Researcher: The target is a bacterial DUF2283 domain-containing protein.

Target sequence: MDIRYFQDTDTLLLVFNQNEVVSTDDLNENMLVDLDENGNPVSLTIEHATSVTNVNGLSFHQINGDTVRELVAI

Starting minibinder: NPAIRVRREPGGRVIIDVFVDELTPEDMAEVASIARALKEAGIPFKVNYKMKNYTGKAMKKFEQLRQIIRSIQQ

Modeller: All structures and changes in binding here are computed predictions, not laboratory measurements.

Researcher: What does M to P at binder position 51 do?

Modeller: M51 sits in a loop with no steady target contact. Predicted affinity falls, and the mutant cannot be placed reliably on the target. Proline may restrict the loop's backbone unfavorably. The starting design remains the baseline.

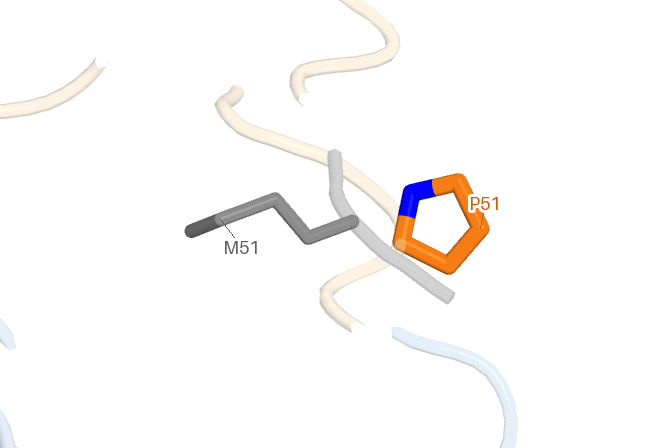
M to P at position 51, with no target residue near enough to draw; close-ups show old side chains gray, new ones orange and target residues blue. Throughout, dashed lines are the polar contacts of just the one model drawn; a bond that most other predictions lack is treated as absent in the text.

Researcher: How about M to I at position 59 with R to N at position 70?

Modeller: Both are in the binder's second helix. M59 rests against target F6, while R70 forms a salt bridge with target D26 and touches E29. The pair is predicted to diminish binding greatly, leaving no dependable pose. Altered packing or the lost charge could be responsible.

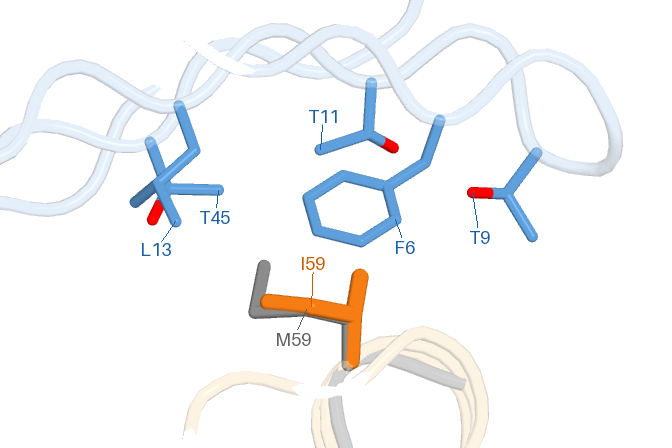
M to I at position 59, overlaid on the baseline pose beside target F6, T9, T11, L13 and T45.

Researcher: And N to Y at position 48 with R to K at position 70?

Modeller: N48, in the binder's third strand, hydrogen-bonds to the backbone of target V22 and T24 and touches S23; R70 pairs with target D26. Predicted affinity falls. Y48 lies against target S23 and T24 without those hydrogen bonds, a plausible cost, while K70 reaches target E47 and the E29 backbone. Binder K46 also trades its links to target S23, T24 and D25 for a salt bridge with D26.

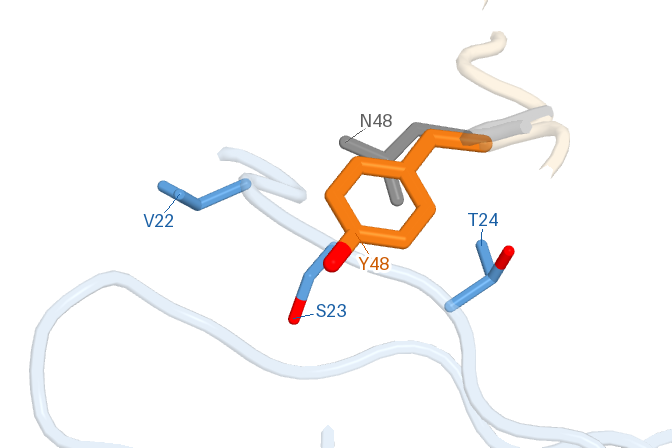
N to Y at position 48 in the double mutant, with target V22, S23 and T24.

Researcher: What about N to Y at position 48 alone?

Modeller: This replaces the same backbone-bonding amide while keeping binder R70. Predicted affinity falls sharply, and the binder's placement becomes uncertain. Tyrosine is thus unfavorable by itself, and lysine at position 70 apparently softens its effect.

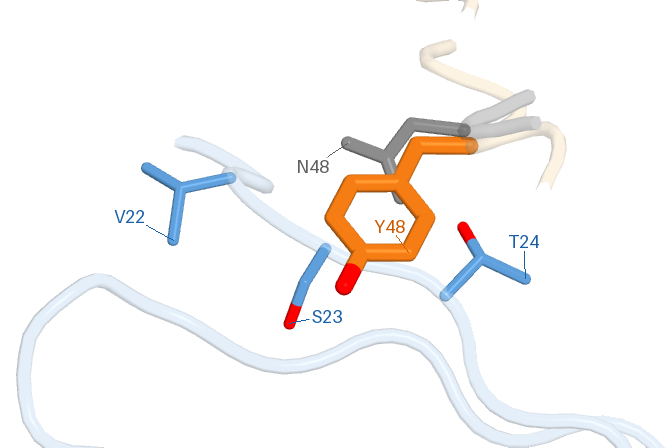
N to Y at position 48 alone, with target V22, S23 and T24.

Researcher: What happens with R to N at position 66?

Modeller: From the second helix, R66 forms salt bridges with target D26 and E47, hydrogen-bonds to the backbone of N28, E29 and M31, and leans on L32. The mutation is predicted to diminish binding severely, and no reliable complex emerges. Asparagine probably lacks the reach and charge for this acidic patch.

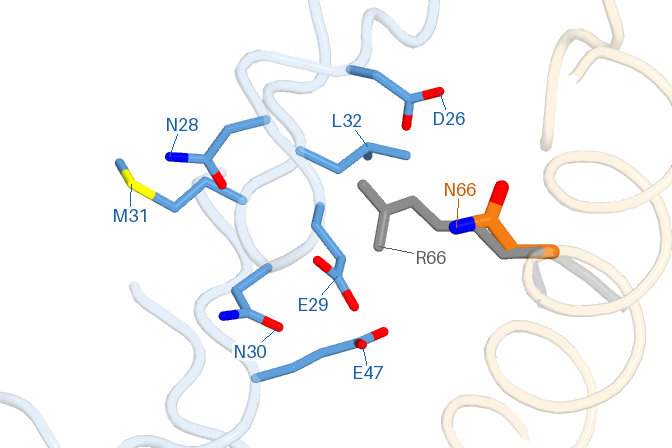
R to N at position 66, overlaid on the baseline pose near target D26, N28 through L32, and E47.

Researcher: And E to S at position 63?

Modeller: E63, on the same helix, touches and hydrogen-bonds to target T9 and T11, but lies near the like-charged target E47. Predicted affinity is essentially unchanged. S63 hydrogen-bonds to E47 instead, so relief from repulsion may offset the lost contacts. The baseline keeps glutamate.

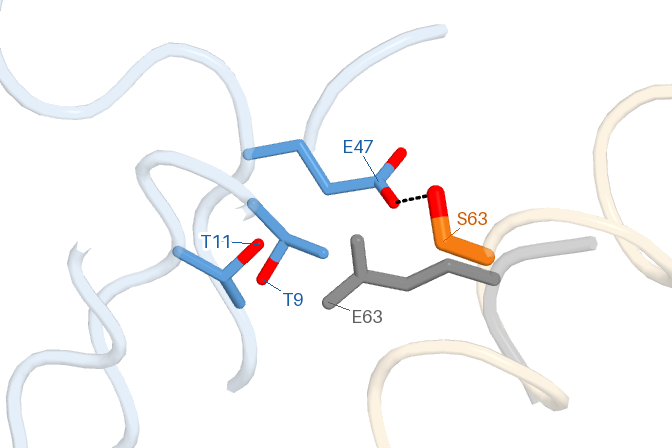
E to S at position 63, with target T9, T11 and E47.

Researcher: What does E to K at position 30 do?

Modeller: Binder E30, in the first helix, has no consistent target contact. There is a large fall in predicted affinity, with no trustworthy pose. The contacts do not explain it, though reversing the charge might disturb the binder's own structure.

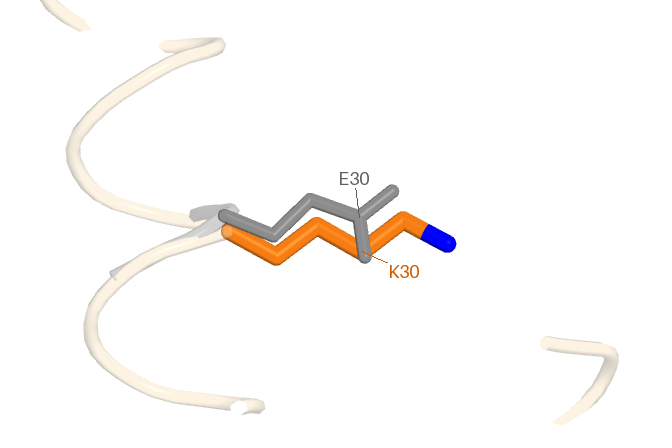
E to K at position 30, overlaid on the baseline pose, with no target residue close enough to draw.

Researcher: How about N to R at position 48 with Y to T at position 49?

Modeller: N48 bonds to the target's strand backbone, while its neighbor Y49 makes a backbone hydrogen bond to target T24 and covers L32. Predicted affinity falls steeply, and the docking is unresolved. Losing the amide, the aromatic ring or both may loosen the strand pairing.

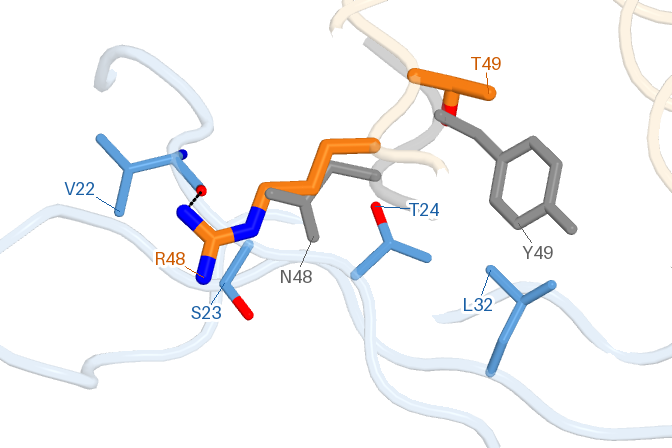
N to R at position 48 and Y to T at position 49, with target V22, S23, T24 and L32.

Researcher: And N to L at position 48?

Modeller: Leucine is close in size to the asparagine that bonds to target V22 and T24. It is predicted to diminish binding greatly, with no settled pose. Its side chain cannot hydrogen-bond, which suggests that size alone is insufficient.

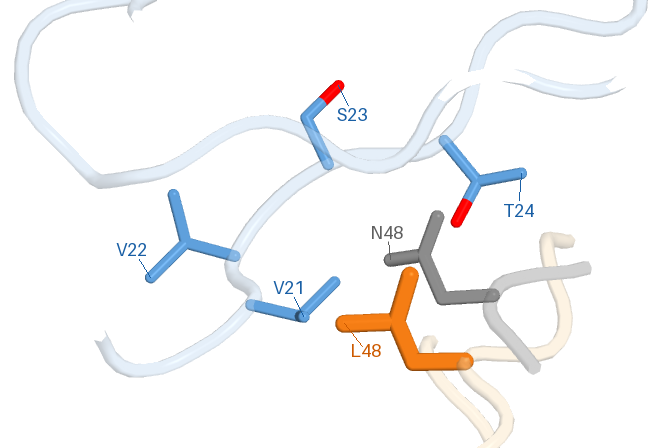
N to L at position 48, with target V21 through T24.

Researcher: What about N to T at position 48?

Modeller: This puts a hydroxyl in place of the amide that grips the target backbone. Predicted affinity again falls sharply, and placement is uncertain. Threonine is polar, but probably lacks asparagine's reach and bonding geometry.

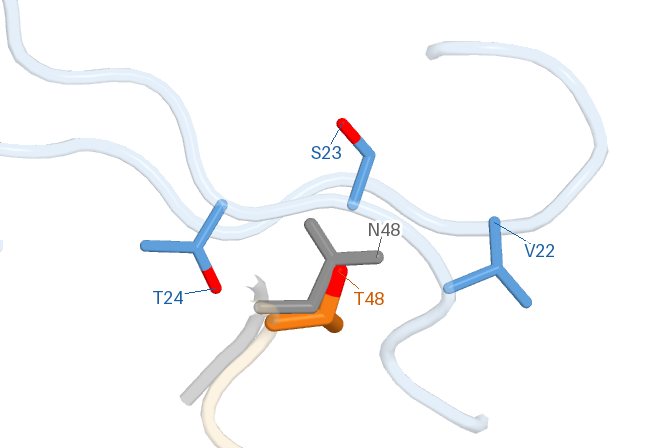
N to T at position 48, with target V22, S23 and T24.

Researcher: What comes of F to W at position 62?

Modeller: F62, in the second helix, sits against target L32 and T45. Tryptophan is predicted to diminish binding strongly, and no convincing complex appears. Its larger, rigid ring system may not fit there.

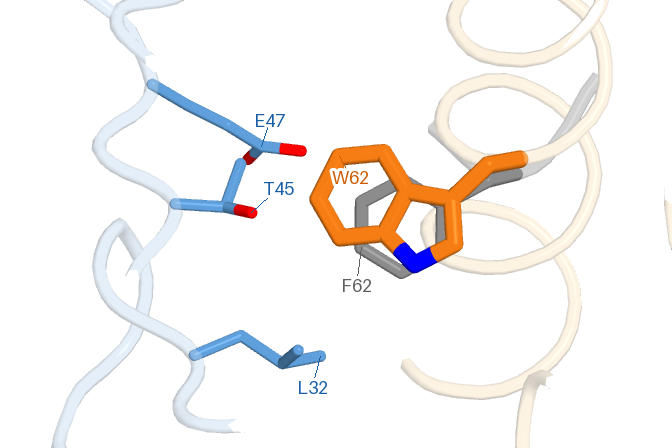
F to W at position 62, with target L32, T45 and E47.

Researcher: And R to V at position 66?

Modeller: R66 links target D26 and E47 with the nearby backbone. Predicted affinity falls far below the baseline, without a dependable pose. Valine is short and uncharged like asparagine, supporting the inference that this site needs a long, positive side chain.

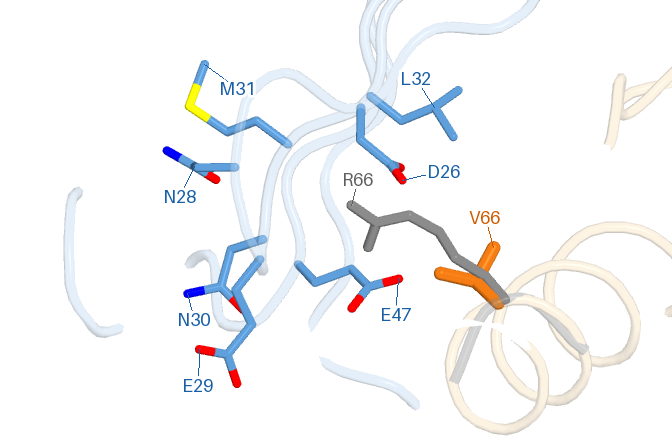
R to V at position 66, overlaid on the baseline pose near target D26, N28 through L32, and E47.

Researcher: How about K to I at position 50?

Modeller: K50, in the third strand, only grazes target V21 and V22. Predicted affinity rises, and this mutant becomes the baseline. I50 merely brushes V21. Binder N53 gains a backbone hydrogen bond to target R4, while binder N48 loses its bond to target V22. These contacts do not clearly explain the gain, but β-branched isoleucine may steady the strand.

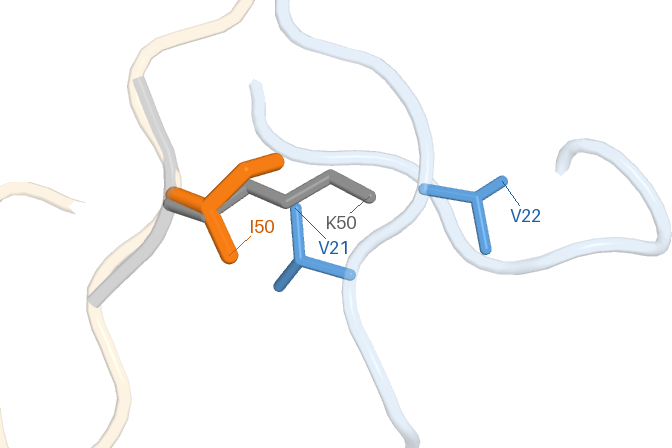
K to I at position 50, with target V21 and V22.

Researcher: On that baseline, what about R to M at position 66 with R to Y at position 70?

Modeller: Both arginines pair with target D26, and R66 also with target E47. The combination is predicted to diminish binding greatly, leaving the arrangement unclear. Neither replacement can form a salt bridge, a likely cause, though their effects cannot be separated.

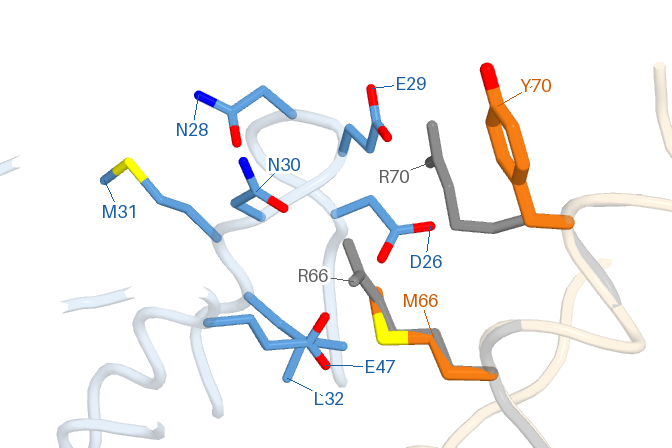
R to M at position 66 and R to Y at position 70, overlaid on the baseline pose near target D26, N28 through L32, and E47.

Researcher: And M to P at position 51, now alongside I50?

Modeller: The loop methionine still has no lasting target contact. Predicted affinity falls, so M51 stays. This time a pose emerges, with P51 against target V21, but the cost of constraining the loop may outweigh that contact.

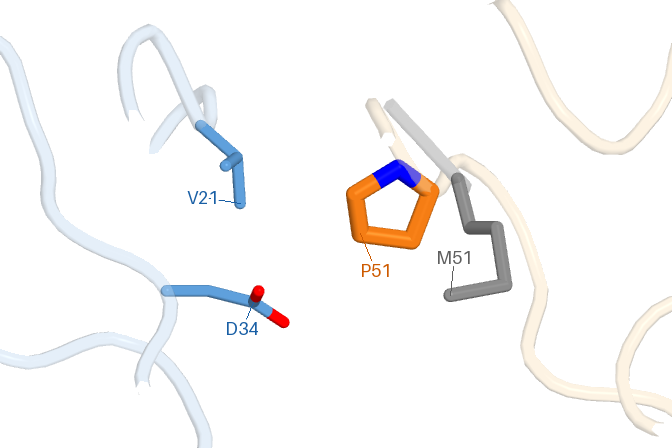
M to P at position 51, with target V21 and D34.

Researcher: What happens with K to R at position 60 and F to R at position 62?

Modeller: In the baseline's second helix, K60 touches target D8 and forms a salt bridge with it, while F62 rests on target L32. The pair is predicted to boost binding greatly and joins the baseline. R60 keeps the D8 bridge and touches target T9. R62 keeps the L32 contact, adding a salt bridge with target D34 and a hydrogen bond to T45. Its flexible stem probably supplies packing while its tip reaches polar partners, but neither mutation is isolated.

Elsewhere, binder I50 and M59 gain packing against target V22 and T45, respectively. Hydrogen bonds from binder K46, V47 and N53 to target S23, T24 and R4, respectively, are lost.

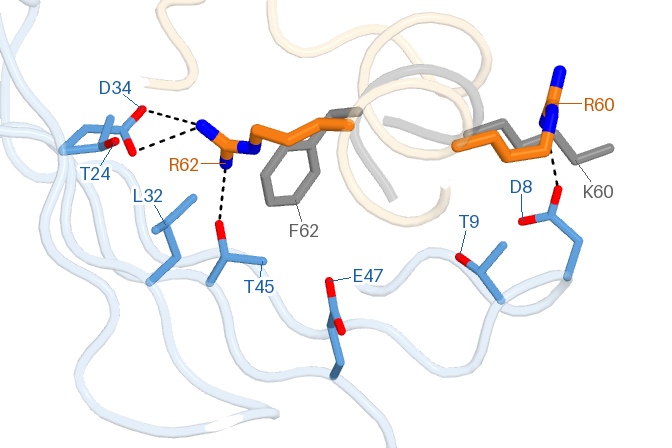
K to R at position 60 and F to R at position 62, with target residues including D8, T9, L32, D34 and T45.

Researcher: Which design is best overall?

Modeller: The one carrying I50, R60 and R62, with a confidently modelled interface and predicted affinity far above the start.

Its sequence: NPAIRVRREPGGRVIIDVFVDELTPEDMAEVASIARALKEAGIPFKVNYIMKNYTGKAMRKREQLRQIIRSIQQ

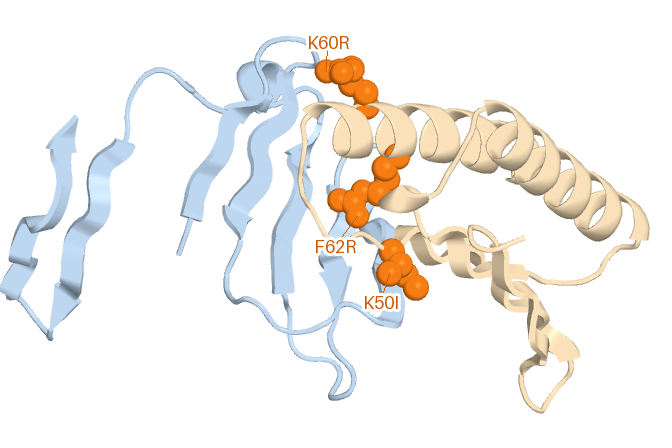
The whole final complex, with the target pale blue, the binder pale orange and side chains that differ from the start as orange spheres.

Researcher: What does this target want from a binder?

Modeller: The predictions favor a strand running along target V21 to D25. On the binder, that means positive K46 facing target D25, the N48 amide bonding to the target T24 backbone, aromatic Y49 over target L32, and isoleucine rather than lysine at position 50. Binder Y54 and M59 cover the target's hydrophobic F6, L13 and V15, though neither is tested alone.

They also favor a helix offering long, positive side chains to the target's acids: binder R60 to D8, R62 to D34, and R66 to D26 and E47. Binder position 63 tolerates serine, while the separate contribution of R70 remains uncertain.

In the binder, they disfavor tyrosine, leucine or threonine at 48, proline at 51, tryptophan at 62, uncharged residues at 66, and lysine at 30, even though E30 makes no steady contact with the target.